# Nanobody mutations at the interface with a Synechococcus nucleotidyltransferase domain protein

The target was a nucleotidyltransferase domain protein from an unclassified Synechococcus.

Target sequence: MEPSLERPDQIYLFGSRARGDWDGLSDTDLLVVAANKHLAETWADQVLDSGLAEDVIGLDREAWAQLPKSTSVVWRNAAKVAIPLLAERP

Starting nanobody, numbered sequentially along the chain: QVQLQESGGGLVQPGGSLRLSCAASGRDFELYSMGWFRQAPGKGREFVASIDGLDGSTDYTDSVKGRFTISRDNAKNTMYLQMNNLKPEDTATYYCARVGESRRYGGSPRPYHWGQGTQVTVSS

Modelled complex:
Amino acid sequence: MEPSLERPDQIYLFGSRARGDWDGLSDTDLLVVAANKHLAETWADQVLDSGLAEDVIGLDREAWAQLPKSTSVVWRNAAKVAIPLLAERP
Amino acid sequence: QVQLQESGGGLVQPGGSLRLSCAASGRDFELYSMGWFRQAPGKGREFVASIDGLDGSTDYTDSVKGRFTISRDNAKNTMYLQMNNLKPEDTATYYCARVGESRRYGGSPRPYHWGQGTQVTVSS
Repeated sequence: MEPSLERPDQIYLFGSRARGDWDGLSDTDLLVVAANKHLAETWADQVLDSGLAEDVIGLDREAWAQLPKSTSVVWRNAAKVAIPLLAERP
Repeated sequence: QVQLQESGGGLVQPGGSLRLSCAASGRDFELYSMGWFRQAPGKGREFVASIDGLDGSTDYTDSVKGRFTISRDNAKNTMYLQMNNLKPEDTATYYCARVGESRRYGGSPRPYHWGQGTQVTVSS
């Protein structure tokens, strides 16, 4: 089994919980990064089905890498405040 | 928690037009892909249109292509569905929803976080 097939590259916490401006009624938002769009979508659906988050965004590696250079302030900030939840791979 | 509210439905004659709105509460609206679904009496909800949060790409069910246009105004936290050349078969309750990132091979985007719905009736 390929290590990349047993988990996504990363799952990030983002939104109000990553910014620190959340309360007990705030949604938990997660962002999944994977090697390609198909894998990112597949993992995002699985994370959503697990009940870990109310909203899940899936991005491939290229889309994730381009976020700091996005023309959207909202997307740049999401990337800036995102908190990784998975341990780094050896 | 996000709340979604549709508006703009009504009674219209065949060939007419309506514009539906979906107002979203909460922050970071721009990040989320959104979609429109509809449900005719006695049927399940079916996909109508979606718009991607990252690149703004759109998708439509075949029966509405060329007649319906999905769009969004991120500054107003609002998504729209412009419906032209309406037909009796477009009669349904229309729902907005957040949709998953998946455009599933051969399938529709997966909805979650539904709005309450707005009625569209196309009748002479």

All structures and binding outcomes described here were computed, not measured.

## 1. Y105Q

In the starting nanobody, Tyr105 of CDR3 lay against target His38. The model indicated that Y105Q left the interface about as strong as before. Gln105 made no lasting contact, suggesting that the ring had contributed little. The starting sequence remained the working design.

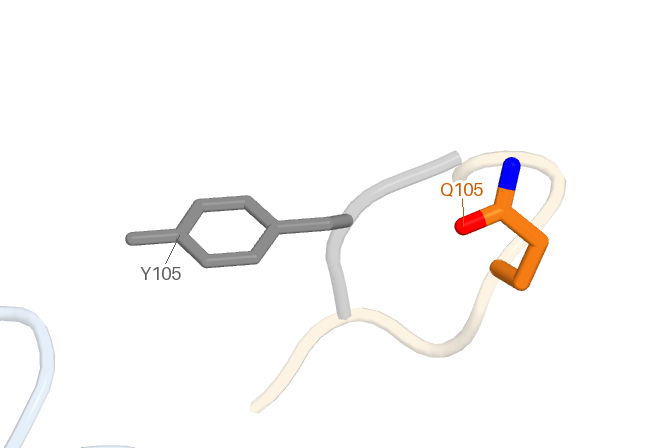
Y105Q is shown with the old binder laid onto the new pose, the old side chain gray and the new one orange; target residues, otherwise blue, are too distant to appear. The close-ups each come from a single predicted structure, whose polar contacts are dashed; the text goes by what most predictions agree on, which may be fewer bonds.

## 2. R98D

Arg98 in CDR3 formed a salt bridge with target Asp55. Built from the working design, the R98D variant was predicted to be the weaker binder. It could not be placed reliably, probably because attraction to Asp55 had become repulsion between two carboxylates.

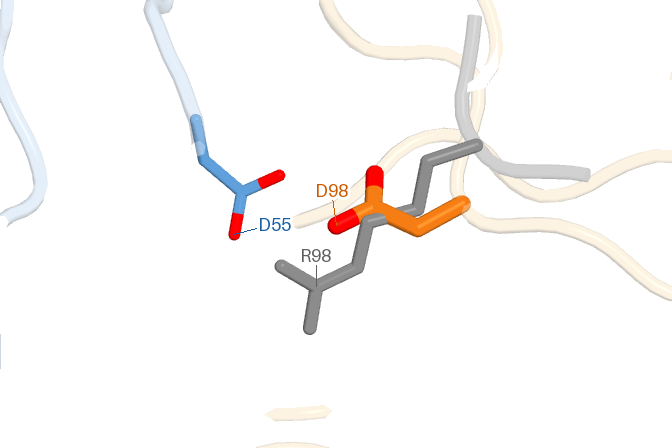
R98D is shown with target Asp55.

## 3. L31F, E101Y and Y105N

Leu31 in CDR1 sat among target Phe14, Ile57, Val74, Trp75 and Ala78. In CDR3, Glu101 touched target Ile57 and Gly58, and Tyr105 touched His38. Next to the working design, the L31F/E101Y/Y105N variant was predicted to bind about equally well, and it was not kept.

Phe31 retained the hydrophobic contacts except Ile57, while Asn105 had no steady partner. Tyr101 met target Ile57 and Trp75 and made a backbone hydrogen bond to Asp55. The new rings appeared to be tolerated, although gains and losses may have cancelled.

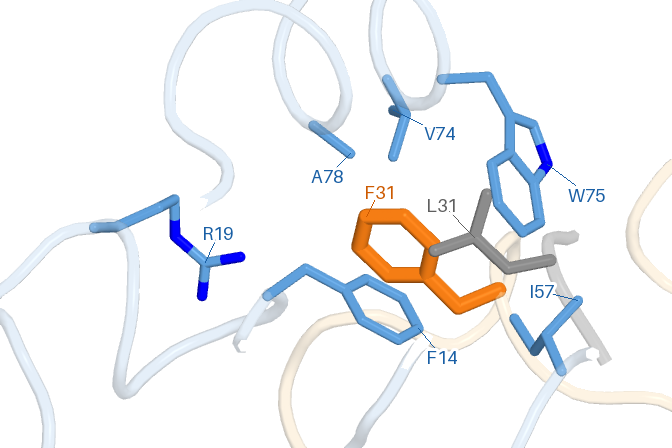
L31F is shown with target Phe14, Arg19, Ile57, Val74, Trp75 and Ala78.

## 4. L31D

Binder Leu31 occupied the hydrophobic patch around target Phe14, Val74 and Trp75. According to the model, L31D weakened the interface. No dependable binding orientation emerged, plausibly because a carboxylate would have to shed water there without a compensating charge.

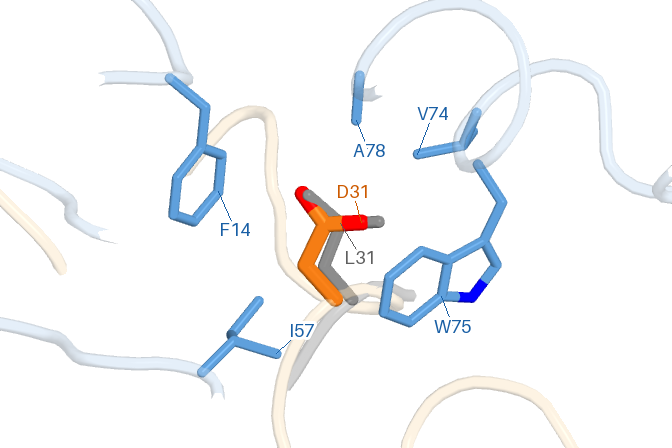
The L31D variant is laid onto the earlier pose beside target Phe14, Ile57, Val74, Trp75 and Ala78.

## 5. G100S

Gly100 in CDR3 had no persistent target contact. The G100S variant, made from the working design, was predicted to be the stronger binder and took its place.

Ser100 only grazed target Ala44, Asp45 and Leu48, but binder Arg104 gained contact with Asp45 and a salt bridge to Asp49. Hydrogen bonds to target Asp27 and Asp29 were lost. Serine's own contacts hardly explained the gain; being less flexible than glycine, it may have steadied the loop.

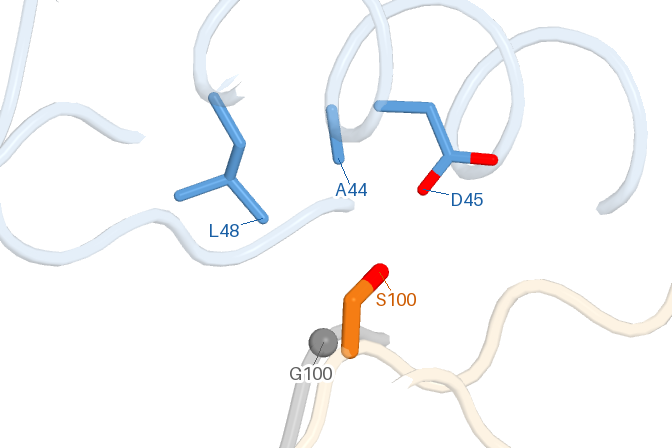
G100S is shown with target Ala44, Asp45 and Leu48.

## 6. Y32R

Tyr32 in CDR1 rested against target Phe14, Asp55 and Ile57. Compared with the working design, the Y32R variant was predicted to bind worse. Arg32 formed salt bridges with target Asp29 and Asp55, but both it and binder Leu31 lost Ile57. The new ion pairs apparently did not repay the lost packing and the cost of burying charge.

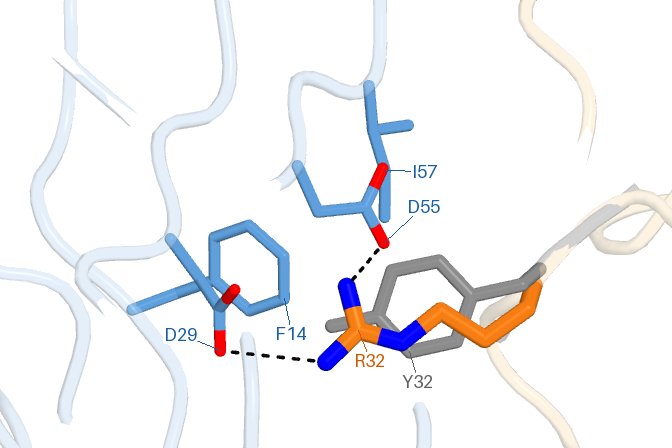
Y32R is shown with target Phe14, Asp29, Asp55 and Ile57.

## 7. S102D

Ser102 in CDR3 contacted target Asp45. In the model, S102D weakened the interface. Asp102 touched target Glu41, Thr42 and Asp45, while binder Arg104 and Arg110 each lost an interaction with Asp45. Placing a negative charge beside that aspartate was the likely cause.

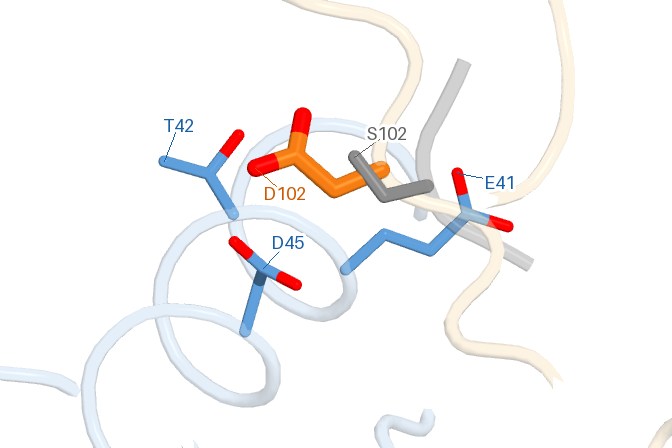
S102D is shown with target Glu41, Thr42 and Asp45.

## 8. R27T, E30D and G53Y

In CDR1, Arg27 paired with target Asp21 near the like-charged Arg19, and Glu30 hydrogen-bonded to target Ser72 and touched Val74. The backbone of Gly53 in CDR2 hydrogen-bonded to target Trp75. Derived from the working design, the R27T/E30D/G53Y variant was predicted to be much the weaker binder.

Its placement was uncertain. A deleted salt bridge, a shorter acid or a ring in place of glycine could each have contributed.

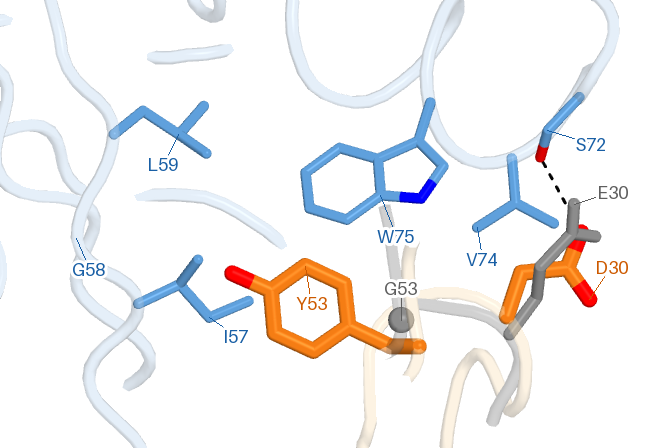
E30D and G53Y are shown with target Ile57, Gly58, Leu59, Ser72, Val74 and Trp75.

## 9. Y32R, E101S and R103D

Binder Tyr32 contacted target Phe14, Asp55 and Ile57. In CDR3, Glu101 lay against target Glu41, which Arg103 only brushed. Relative to the working design, the Y32R/E101S/R103D variant was predicted to bind worse.

Arg32 again paired with target Asp29 and Asp55 at the expense of Ile57. Ser101 hydrogen-bonded to target Glu41, and Asp103 scarcely reached His38. Y32R had been unfavorable alone, and the accompanying mutations did not rescue it.

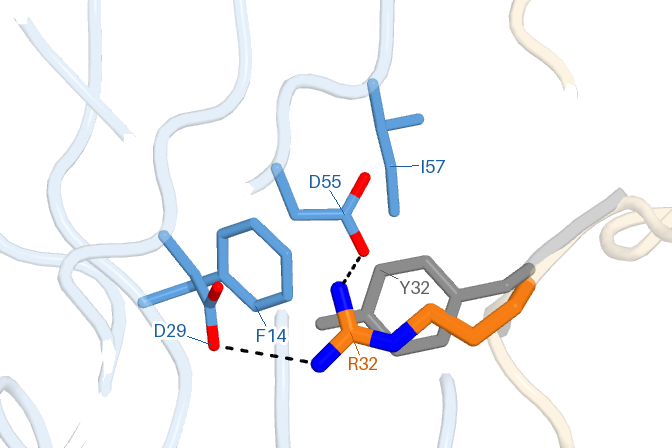
Y32R is shown in this variant with target Phe14, Asp29, Asp55 and Ile57.

## 10. D28E, E30Q and R110E

In CDR1, Asp28 paired with target Arg19, and Glu30 met Ser72 and Val74. Arg110 in CDR3 bridged target Asp45 and Asp49 and touched Leu48. The model indicated that D28E, E30Q and R110E together greatly weakened the interface. No reliable complex resulted. Charge reversal beside two aspartates was a plausible cause, but this variant did not isolate it.

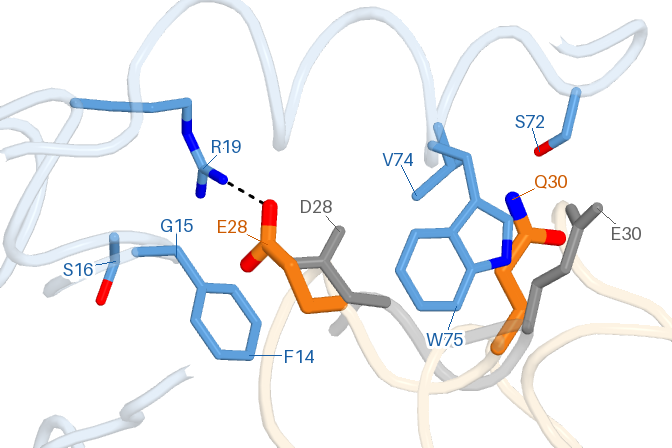
D28E and E30Q are shown with target Phe14, Gly15, Ser16, Arg19, Ser72, Val74 and Trp75.

## 11. Y32S

Binder Tyr32 lay across target Phe14, Asp55 and Ile57. Built from the working design, the Y32S variant was predicted to be by far the weaker binder. Its orientation was unresolved. Serine retains a hydroxyl, so this result and Y32R both suggested that the aromatic ring mattered in this pose.

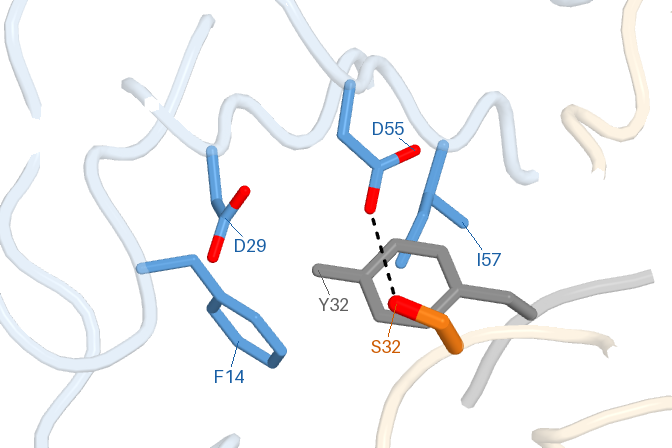
Y32S is shown with target Phe14, Asp29, Asp55 and Ile57.

## 12. G53M

Gly53 in CDR2 made a backbone hydrogen bond to target Trp75. Next to the working design, the G53M variant was predicted to bind far worse. It had no well-defined position on the target. Adding a long side chain may have prevented the backbone's close approach to Trp75.

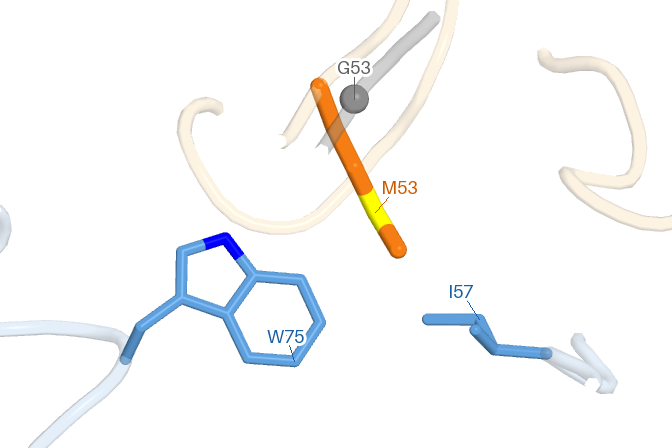
G53M is shown with target Ile57 and Trp75.

## 13. Y112F

Tyr112 in CDR3 touched target Leu48 and Asp55 and hydrogen-bonded to the latter. According to the model, Y112F strengthened the interface, and it joined G100S in the working design.

The pose shifted, setting Phe112 against target Asp27, Glu54 and Asp55. Binder Arg98 gained salt bridges to Asp27 and Asp29, while Tyr32 left target Phe14 and Asp55. Removing the hydroxyl may have let the nanobody settle where Arg98 engaged the acidic cluster more fully.

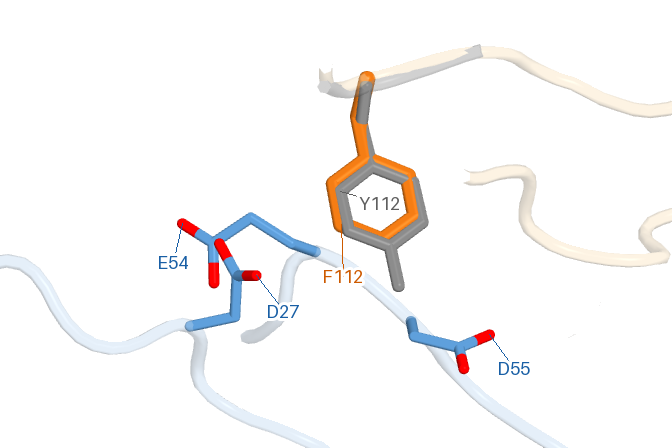
Y112F is shown with target Asp27, Glu54 and Asp55, with the old binder laid onto the new pose.

## 14. R110E

Binder Arg110 now lay against target Leu48 and paired with Asp49. The R110E variant, made from the working design, was predicted to be much the weaker binder. It could not be positioned with confidence. This isolated reversal supported the inference that the target's acidic helix favors a positive partner and repels a negative one.

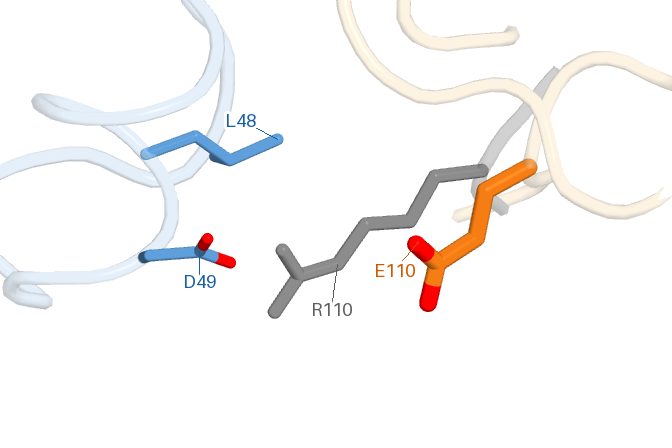
R110E is shown with target Leu48 and Asp49.

## 15. D28T, G53K and S102G

Binder Asp28 paired with target Arg19, while Gly53 and Ser102 hydrogen-bonded to target Trp75 and Asp45, respectively. Compared with the working design, the D28T/G53K/S102G variant was predicted to bind worse.

In a shifted pose, Lys53 paired with target Glu41 and contacted Ile57, Gly58 and Trp75. Thr28 touched target Val74, and the Gly102 backbone bonded to His38 and Thr42. A long residue could thus fit at position 53, but the loss of the CDR1 salt bridges to target Arg19 and Asp21 may have outweighed the new contacts.

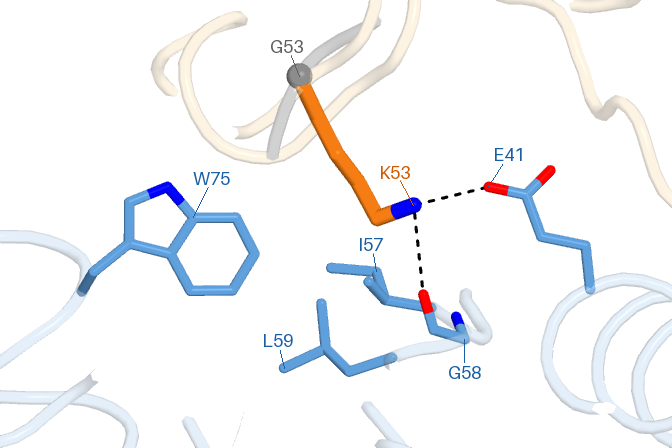
G53K is shown with target Glu41, Ile57, Gly58, Leu59 and Trp75, with the old binder laid onto the new pose.

## 16. E30S, L31S and R104H

Binder Glu30 met target Ser72 and Val74, Leu31 filled the hydrophobic patch, and Arg104 in CDR3 touched target Asp45. In the model, E30S, L31S and R104H together severely weakened the interface. No trustworthy pose was found. Lost hydrophobic packing at position 31 would agree with L31D, although the other mutations may have shared the cost.

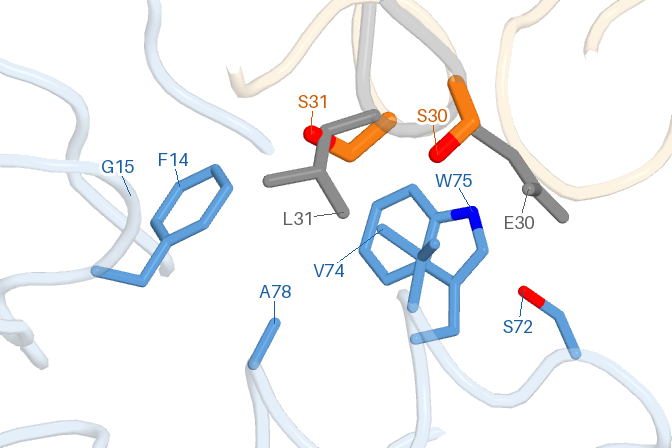
L31S and E30S are laid onto the earlier pose beside target Phe14, Gly15, Ser72, Val74, Trp75 and Ala78.

## 17. R27M, R98Y and S100G

Binder Arg27 paired with target Asp21, and Arg98 with Asp27, Asp29 and Asp55. Ser100 touched target Leu48 and hydrogen-bonded to Asp55. Derived from the working design, the R27M/R98Y/S100G variant was predicted to be the far weaker binder. Its binding mode was undefined, probably reflecting some combination of the lost salt bridges and the reversal of G100S.

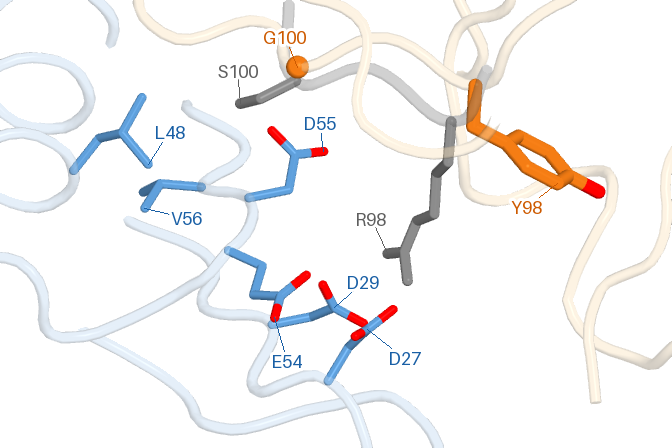
S100G and R98Y are shown with target Asp27, Asp29, Leu48, Glu54, Asp55 and Val56.

## 18. E101W, S102N and G106D

In CDR3, Glu101 only skimmed target Asp55, Ser102 hydrogen-bonded to target Asp45, and Gly106 had no steady contact. Next to the working design, the E101W/S102N/G106D variant was predicted to bind far better, and all three mutations were kept.

Trp101 spread over target Phe14, Asp29, Asp55, Val56 and Ile57, with a backbone hydrogen bond to Asp55. Asn102 bonded to the backbone of target Val56, Asp106 found no stable partner, and binder Leu54 gained contact with Ile57. Exchanging an acid near Asp55 for a broad ring plausibly helped, but no variant separated the three mutations.

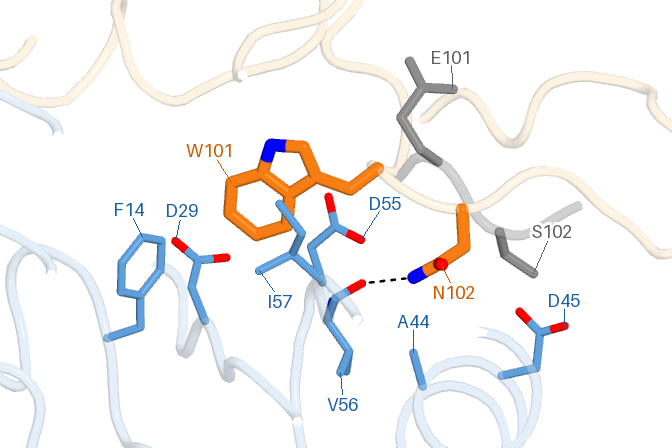
E101W and S102N are shown with target Phe14, Asp29, Ala44, Asp45, Asp55, Val56 and Ile57.

## The final design and the target's preferences

The best design carried G100S, E101W, S102N, G106D and Y112F and was predicted to bind far better than the start, with a confidently modelled interface.

Final sequence: QVQLQESGGGLVQPGGSLRLSCAASGRDFELYSMGWFRQAPGKGREFVASIDGLDGSTDYTDSVKGRFTISRDNAKNTMYLQMNNLKPEDTATYYCARVSWNRRYDGSPRPFHWGQGTQVTVSS

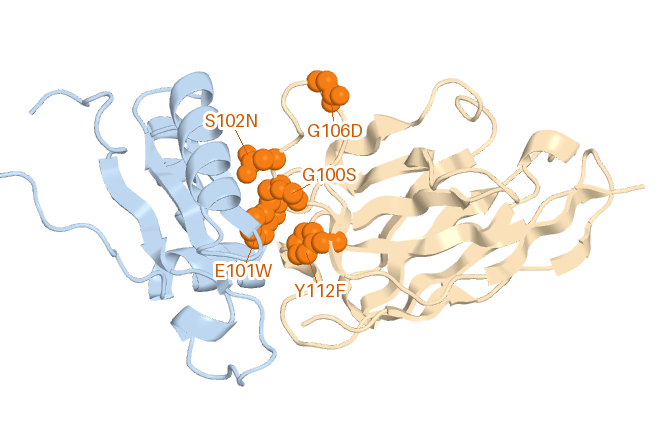
The final complex is shown with the target pale blue, the binder pale orange and the side chains that differ from the start as orange spheres.

The predictions favored positive charge against the target's acids: Arg98 facing Asp27, Asp29 and Asp55, and Arg110 facing Asp45 and Asp49. They also favored a hydrophobic residue at binder position 31, against target Phe14, Val74 and Trp75, and glycine at 53. In CDR3, serine was preferred at 100 and phenylalanine at 112, while Trp101 and Asn102 were supported only as a set with Asp106. Binder Arg27, Asp28 and Glu30 kept their links to target Asp21, Arg19 and Ser72, though none was tested alone.

The predictions disfavored acids at binder positions 31, 98, 102 and 110, and bulk at 53. Arginine and serine were poor substitutes for Tyr32, although it no longer made a steady contact in the final complex. Extra salt bridges did not improve predicted binding in the variants that gained them by replacing Tyr32 or Gly53.